The target is a probable chorismate pyruvate-lyase from Hahella, or possibly one domain of it, and the binder is an 86-residue miniprotein.

Target sequence: MFVEEQLRQLHWHHFQRVPQHVLPSPWRDWVLDRGSLTKRLIETSDGDFRVEVISQRNGFPLPTELEALGLTQRQSCIIREVALICFDQPWVYARSIVPNATLSGSARRLAHLGNKPLGAFLFNAPDMERGPLELTQYHNLFKGELIPGEPLSGWGRRSVFYLGDKPLLVCEFFTPRIISHEQCQEAET

Starting binder: MKKTVVRSKEVDDQTVTFKLIREDGKVGAAIEFIDEDGDLRVEFADGREAESIDDLDSVDNLTEEDVEIWAQFYPDVIDELLAEVR

Structure prediction before any mutation:
């Protein structure tokens, strides 16, 4: 799914350090929304929404992902990569890193989500807290994604979620398909 | 010695004004642009908003790191202006 070299080269910045000029609407409205992305995708698609699991494996996070999680030792985590599909097209690609220590109590379900959305679980968890947003701009991040005949480019975000005091990392990469949909809706009204 | 440059550039069919200052090894940057609502906006590299680009007059709270992050978003412009205040 991800072009691994490009994923490793992403630079993540606290959202306040990203110039507002380069992040216009509707990108800004989607990327900085601290609410449930899953809920928003379902609402925007009028329920035409599903999760396609690309891979879920035990693996080693990237150094920047370990740093974000506050982990000082290289360790195996659940690495979950999915596409959030609206109208039969990927609108968002997501990558989640779940340390084994986070798989405790009710959060053990995270290992067995299948095609259920991770966001629905997180935003229904009573002890969930979300850390600050970090943003990245990406180019040519996905294998086989070209529009129109050029590499797909857009904005990604990530934040650490805490279930109690246990962290997990969620990265979400928004595609231009969302932007095209928003522009089409504005032209019809 | 304080060095200042102000430069207007075309970005996405809009004239956008950049300001950089360098003093005592520190650098600051600001941008002035018109937003989607037609309002004039001024933004500093450290995340502050201002009423005027002239409000960027001191580097006491700014670091070159903030300006270098902006260079990733405006590479041709910021690199050129950094060279002018070298």
């Amino acid at each position: 799914m991800f072009v691994e070299e490009q994923l490793r080269q992403l630079h993540w910045h606290h959202f306040q350090r990203v110039p507002q000029h380069v992040l216009p609407s509707p990108w800004r409205d989607w990327v900085l929304d601290r609410g449930s992305l899953t809920k928003r995708l379902i609402e925007t698609s009028d329920g035409d929404f599903r999760v396609e699991v690309i891979s879920q494996r035990n693996g080693f996070p990237l150094p920047t992902e370990l740093e974000a999680l506050g982990l000082t030792q290289r360790q195996s985590c659940i690495i979950r990569e999915v596409a959030l599909i609206c109208f039969d097209q990927p609108w968002v690609y997501a990558r989640s890193i779940v340390p084994n220590a986070t798989l405790s109590g009710s959060a053990r379900r995270l290992a067995h989500l299948g095609n259920k959305p991770l966001g629905a679980f997180l935003f229904n968890a009573p002890d969930m807290e979300r850390g600050p947003l970090e943003l990245t701009q990406y180019h040519n991040l996905f294998k086989g994604e070209l529009i129109p005949g050029e590499p797909l480019s857009g904005w990604g975000r990530r934040s650490v979620f805490y279930l109690g005091d246990k962290p997990l990392l969620v990265c979400e990469f928004f595609t231009p398909r969302i932007i095209s949909h928003e522009q089409c809706q504005e032209a019809e009204t | 010695m304080k060095k200042t440059v102000v430069r207007s550039k075309e970005v996405d069919d809009q004239t956008v004004t950049f300001k950089l200052i360098r003093e005592d090894g520190k650098v600051g940057a600001a941008i002035e642009f018109i937003d989607e609502d037609g309002d004039l906006r001024v933004e500093f590299a450290d995340g502050r908003e201002a009423e005027s680009i002239d409000d960027l007059d001191s580097v006491d709270n700014l670091t070159e790191e903030d300006v270098e992050i902006w260079a990733q978003f405006y590479p041709d412009v910021i690199d050129e202006l950094l060279a002018e205040v070298r």

The site spans the target's helices and loops between His11 and Arg28, together with its strand residues Gln137 and Trp155. Every structure here, and every gain, loss or tie, is computed rather than measured. All mutations are in the binder, and each mutant is compared with the baseline, the best design so far.

## Mutant 1: Val11→Ser

Val11, on the binder's first strand, rests against the target's His21. In predicted binding, is Val11→Ser an improvement or a regression?

Result: A large regression. The mutant has no reliable bound pose. Small, polar serine probably cannot replace valine's nonpolar cover for the histidine ring.

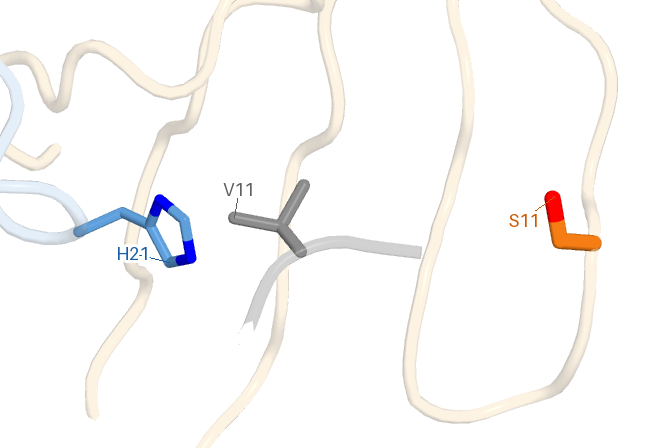
Val11→Ser laid onto the earlier design's pose near His21, with the old side chain gray, the new one orange and the target blue. Only one of the repeated predictions is pictured each time, with dashes for its possible hydrogen bonds; some don't hold up in repeat predictions, and the text doesn't count them.

## Mutant 2: Gln72→Glu

Gln72, in the binder's helix, hydrogen-bonds to the target's His13. Is predicted binding preserved with Gln72→Glu?

Result: Preserved and improved, making this the baseline. Glu72 touches and hydrogen-bonds to both His11 and His13 of the target. A carboxylate accepts hydrogen bonds at both oxygens, which likely suits paired histidines.

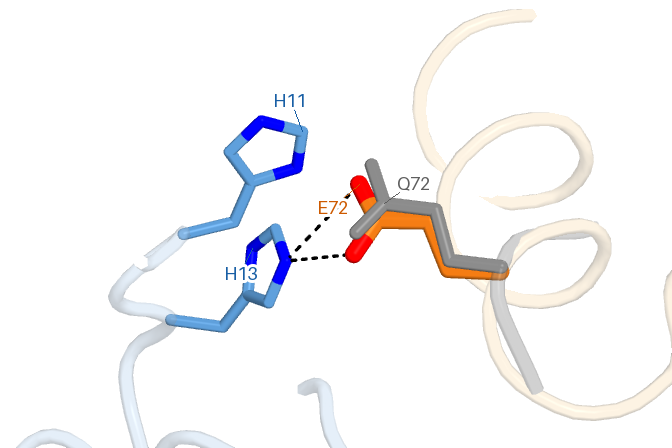
Gln72→Glu with the target's His11 and His13.

## Mutant 3: Glu72→His

Glu72 now engages both target histidines. Does Glu72→His tend to improve or spoil modelled binding?

Result: It tends to spoil it. His72 touches both but hydrogen-bonds to neither, and the binder's Glu65 loses its salt bridge to the target's Arg17. Contact alone seems insufficient here.

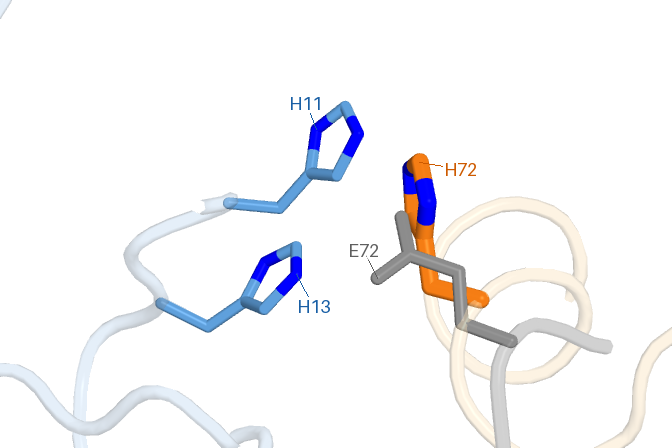
Glu72→His with the target's His11 and His13.

## Mutant 4: Glu36→Lys + Ile69→Arg

Glu36, in a loop, hydrogen-bonds to the target's Ser25 and forms a salt bridge with its Arg28. Ile69, in the helix, lies against the target's His13 and Arg17. Is this pair a predicted improvement or a regression?

Result: A regression. Lys36 merely touches Ser25, while Arg69 keeps isoleucine's contacts but brings positive charge near Arg17, whose bridge to Glu65 disappears. Either charge could be responsible.

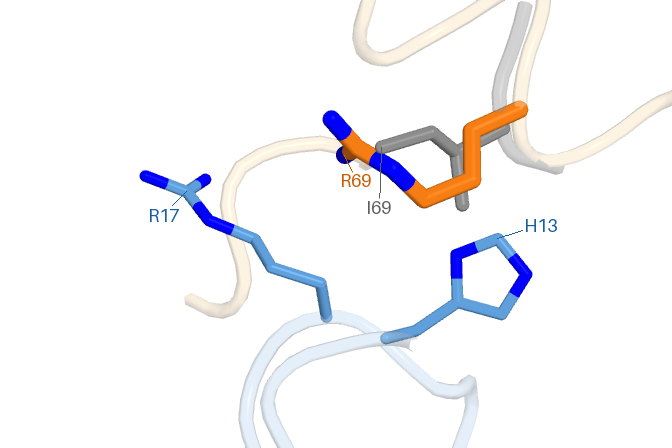
Ile69→Arg with the target's His13 and Arg17.

## Mutant 5: Glu36→Lys + Ile69→Met

The same two residues, facing the target's Ser25 and Arg28 and its His13 and Arg17, now become lysine and methionine. Is computed binding preserved?

Result: No, it is reduced. Met69 retains isoleucine's contacts, but Lys36 only grazes Ser25. Suspicion falls on the lost glutamate, though neither mutation is tested alone.

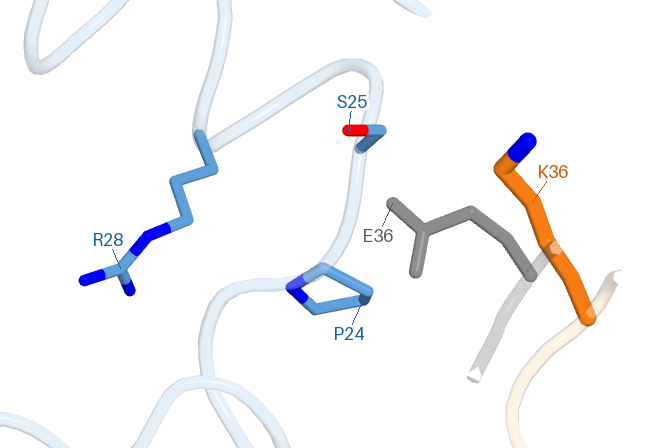
Glu36→Lys with the target's Pro24, Ser25 and Arg28.

## Mutant 6: Val11→Ser

Val11 still lies against the target's His21. With Glu72 present, does Val11→Ser improve or spoil predicted binding?

Result: It spoils it badly, again leaving no dependable pose. The gain at position 72 apparently cannot compensate for losing valine.

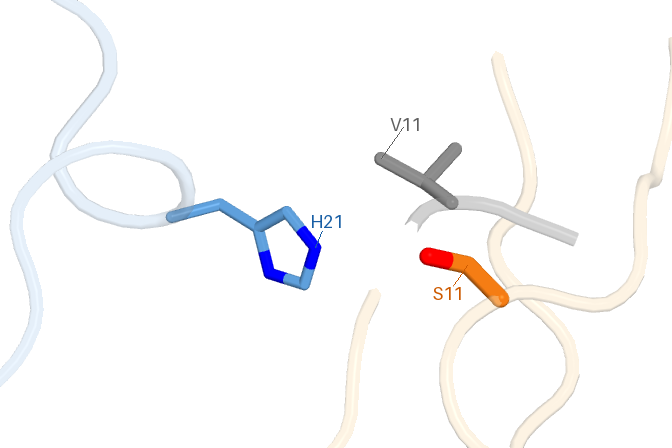
Val11→Ser with the target's His21.

## Mutant 7: Phe33→Thr

Phe33, on the third strand, also touches the target's His21. Is Phe33→Thr an improvement or a regression in the model?

Result: Neither; it performs on par, and the baseline stays. Thr33 still reaches His21. Elsewhere, the binder's Asp46 and Trp70 gain hydrogen bonds to the target's Arg17, while Glu65 and Ile69 lose that arginine and Ile31 loses His21. These shifts may cancel.

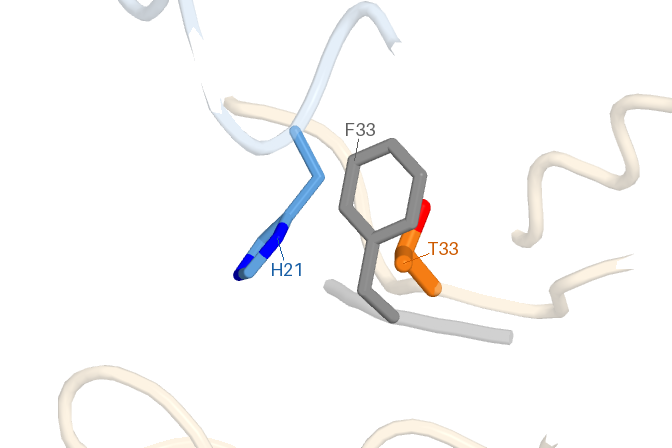
Phe33→Thr with the target's His21.

## Mutant 8: Glu49→Ala

Glu49, in a loop, only brushes the target's Gln20. Is predicted binding preserved with Glu49→Ala?

Result: Yes, essentially, but the mutation is not kept. Ala49 makes no lasting contact, suggesting that glutamate contributes little in this baseline.

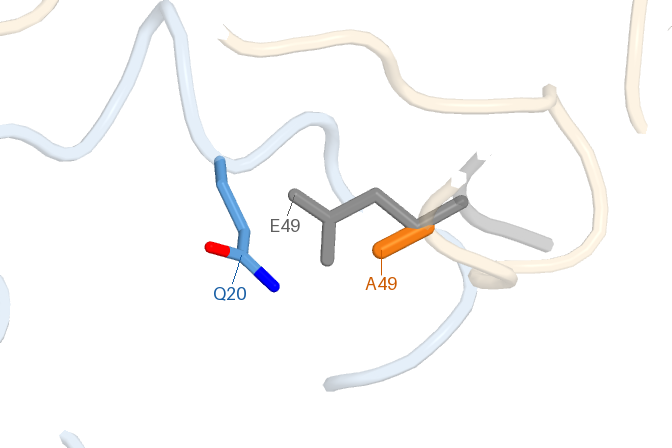
Glu49→Ala with the target's Gln20.

## Mutant 9: Phe73→Tyr

Phe73, in the helix, nestles among the target's Val18, Pro19, Val22, Gln137 and Trp155. Does Phe73→Tyr improve or spoil modelled binding?

Result: It seems to do neither, so Phe73 stays. Tyrosine keeps all these contacts except Gln137, presumably because its ring fills the same largely nonpolar patch.

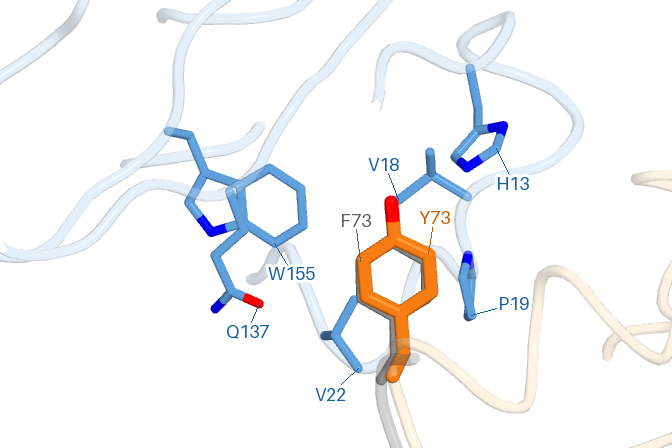
Phe73→Tyr with the target's His13, Val18, Pro19, Val22, Gln137 and Trp155.

## Mutant 10: Glu36→Leu

Glu36 holds the target's Ser25 and Arg28. Is the uncharged Glu36→Leu a predicted improvement or a regression?

Result: A regression. Leu36 only skims the target's Pro24 and Ser25, with no hydrogen bonds or salt bridge. This single mutation suggests that losing the carboxylate is costly even without reversing the charge.

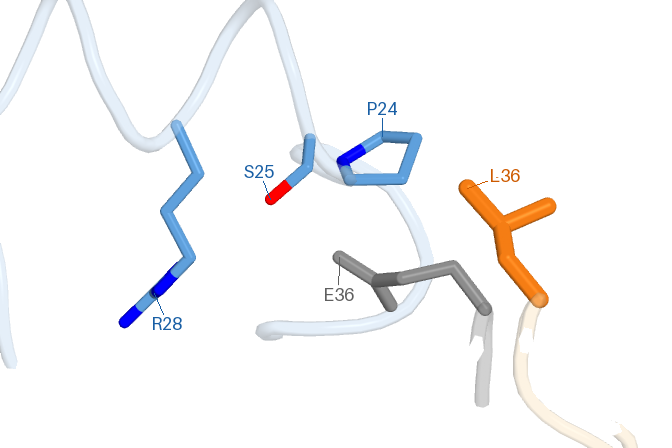
Glu36→Leu with the target's Pro24, Ser25 and Arg28.

## Mutant 11: Glu43→Gln

Glu43, on the fourth strand, contacts the target's Pro19 and Gln20 and hydrogen-bonds to the latter's backbone. Does Glu43→Gln preserve computed binding?

Result: It preserves and improves it, becoming the baseline. Gln43 keeps the same contacts. Phe33 now reaches Gln20, and Asp46 and Trp70 hydrogen-bond to the target's Arg17, although Glu65 loses its salt bridge and Tyr74 its packing against the target's His21. A neutral amide, able to donate hydrogen bonds, may suit the target's backbone better than a carboxylate.

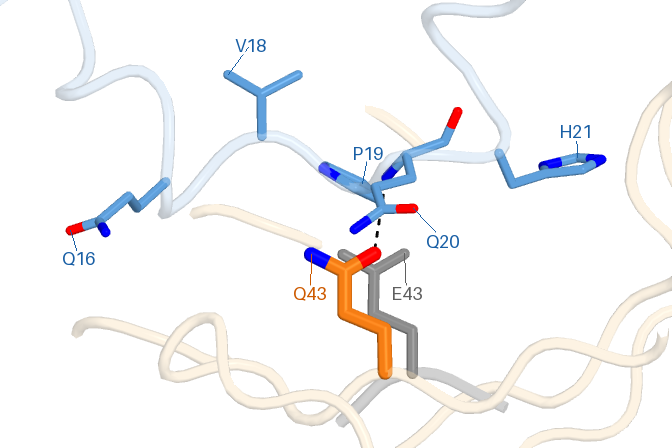
Glu43→Gln with the target's Gln16, Val18, Pro19, Gln20 and His21.

## Mutant 12: Val59→Pro

Val59 sits in a loop without steady target contact. Does Val59→Pro improve or spoil predicted binding?

Result: Apparently neither, and it is dropped. Proline also stays clear of the target. Asp46 loses its bond to the target's Arg17, and Phe73 a contact with its His13, at no evident cost.

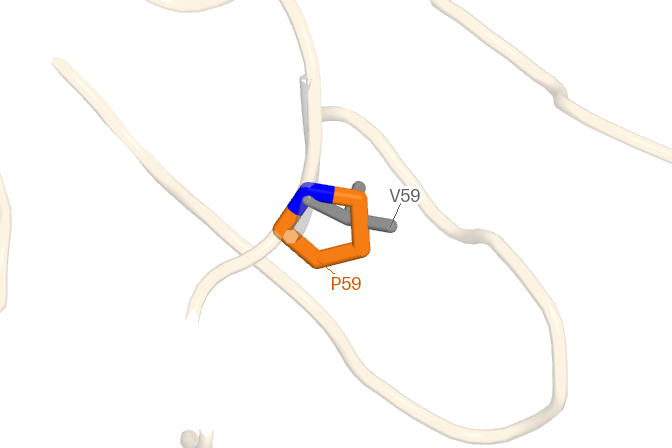
Val59→Pro, with no target residue near enough to draw.

## Mutant 13: Phe33→Ile

Phe33 now touches both Gln20 and His21 of the target. Is Phe33→Ile a modelled improvement or a regression?

Result: A regression. Ile33 reaches only His21, and Glu36 loses a hydrogen bond to the target's Ser25. Size alone cannot explain this, since threonine was tolerated earlier; the ring may matter more once it also meets Gln20.

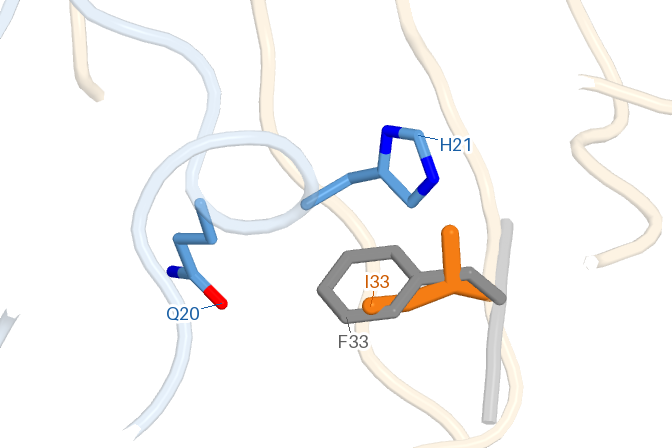
Phe33→Ile with the target's Gln20 and His21.

## Mutant 14: Phe73→Leu + Tyr74→Phe

Phe73 contacts the target's His13, Val18, Pro19, Val22 and Trp155. Tyr74, just past the helix, covers the target's Pro19 and Val22 and hydrogen-bonds to its His21. Is predicted binding preserved with this pair?

Result: No, it falls sharply, and no convincing pose remains. Losing the ring at 73, the hydroxyl at 74, or both could be the cause.

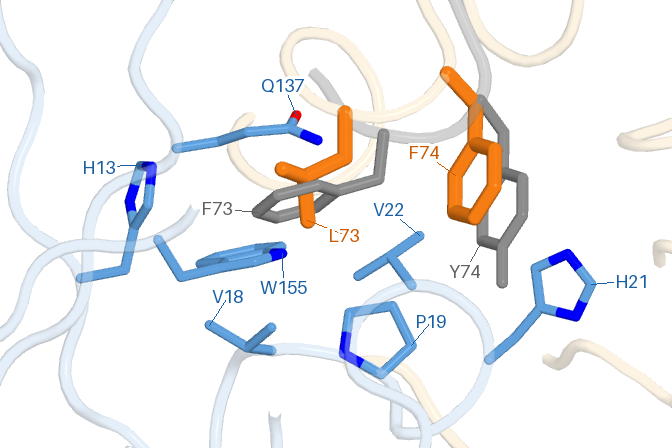
Phe73→Leu + Tyr74→Phe with the target's His13, Val18, Pro19, His21, Val22, Gln137 and Trp155.

## Mutant 15: Arg41→Tyr + Ile69→Gln

Arg41, on the fourth strand, hydrogen-bonds to the target's Gln20, while Ile69 leans on its His13 and Arg17. Does this pair improve or spoil computed binding?

Result: It tends to spoil it. Tyr41 bonds to and lies against Gln20, but Gln43 loses packing there and Glu49 a hydrogen bond. Gln69 scarcely reaches its two partners. Either disturbance might account for the decline.

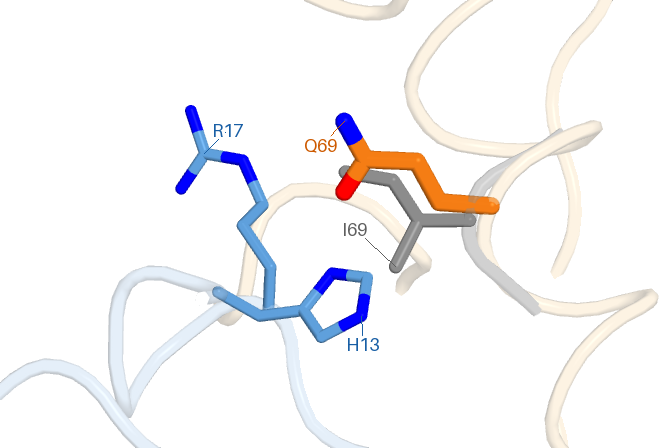
Ile69→Gln with the target's His13 and Arg17.

## Mutant 16: Phe33→Trp + Glu49→Gln

Phe33 lies against the target's Gln20 and His21, and in this baseline Glu49 hydrogen-bonds to Gln20. Is this pair a predicted improvement or a regression?

Result: An improvement, and both mutations join the baseline. Trp33 keeps both contacts, while Gln49 hardly reaches Gln20. The broader ring may cover the target better, but neither mutation can be credited alone.

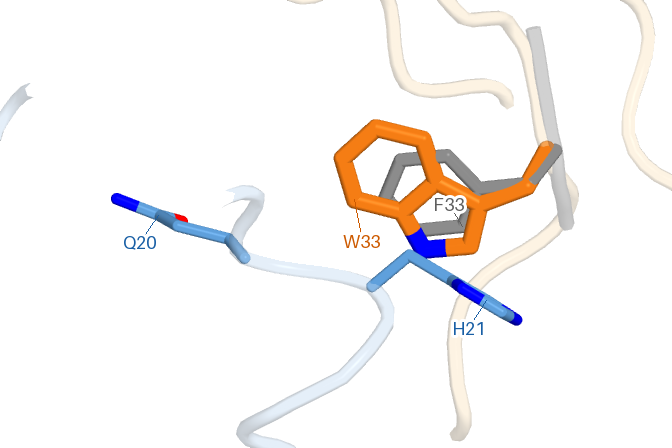
Phe33→Trp with the target's Gln20 and His21.

## Mutant 17: Asp57→Thr

Asp57, in a loop, has no persistent target contact. Is modelled binding preserved with Asp57→Thr?

Result: Yes, essentially, and the baseline stands. Thr57 makes no steady contact either, which likely explains the tie.

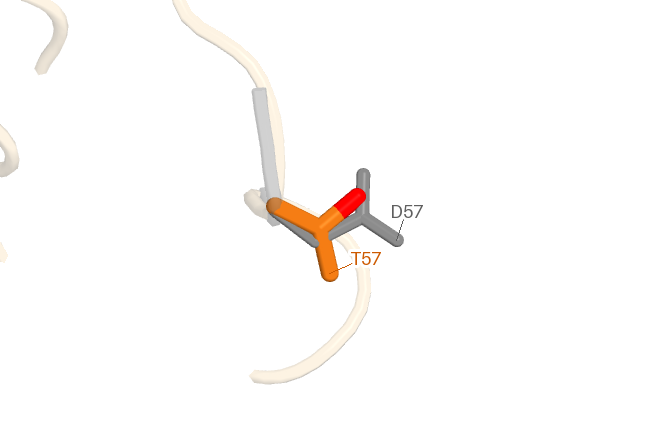
Asp57→Thr, with no target residue near enough to draw.

## Mutant 18: Gln43→His

Gln43 by now hydrogen-bonds to the target's backbone at Gln16, Val18 and Gln20, and touches its Pro19. Does Gln43→His improve or spoil predicted binding?

Result: It tends to spoil it. His43 contacts Pro19 and Gln20 but keeps only the backbone bond to Gln20. A rigid ring probably cannot reach everything the flexible amide does.

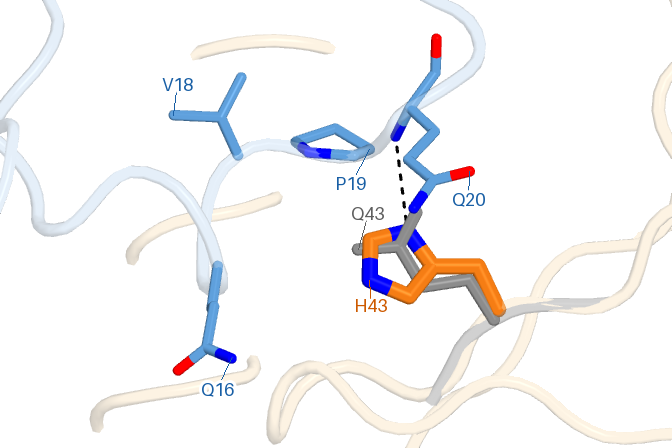
Gln43→His with the target's Gln16, Val18, Pro19 and Gln20.

## What the target wants

The best design is mutant 16, carrying Phe33→Trp + Glu43→Gln + Glu49→Gln + Gln72→Glu. Its predicted binding is far better than the starting binder's, and its interface is modelled with confidence.

Final binder: MKKTVVRSKEVDDQTVTFKLIREDGKVGAAIEWIDEDGDLRVQFADGRQAESIDDLDSVDNLTEEDVEIWAEFYPDVIDELLAEVR

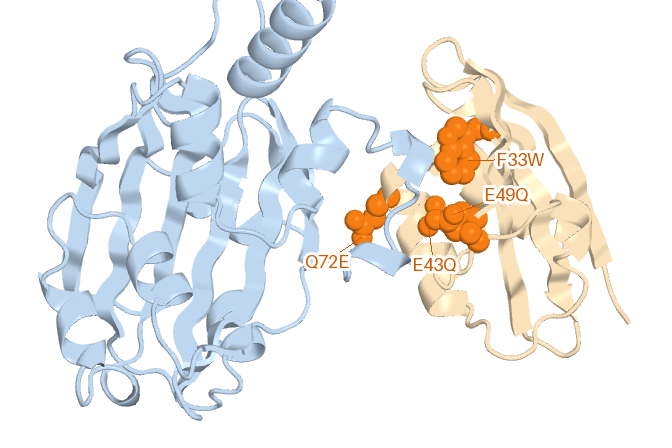
The final complex, with the target pale blue, the binder pale orange and side chains that differ from the start as orange spheres.

The predictions favor nonpolar cover for the target's His21 and its Val18, Pro19 and Val22 patch: valine at binder position 11, an aromatic ring at 73 and tyrosine at 74. Tryptophan at 33 is favored, though seen only together with Gln49. Around this core they favor Glu72 for the target's His11 and His13, Glu36 for its Ser25 and Arg28, and Gln43 for its backbone. Binder positions 57 and 59 appear tolerant.

They disfavor serine at 11, isoleucine at 33, histidine at 43 or 72, and removing the acid at 36. With less certainty, since these changes come in pairs, they also caution against adding positive charge beside the target's arginines and against giving up the ring at 73 together with the hydroxyl at 74.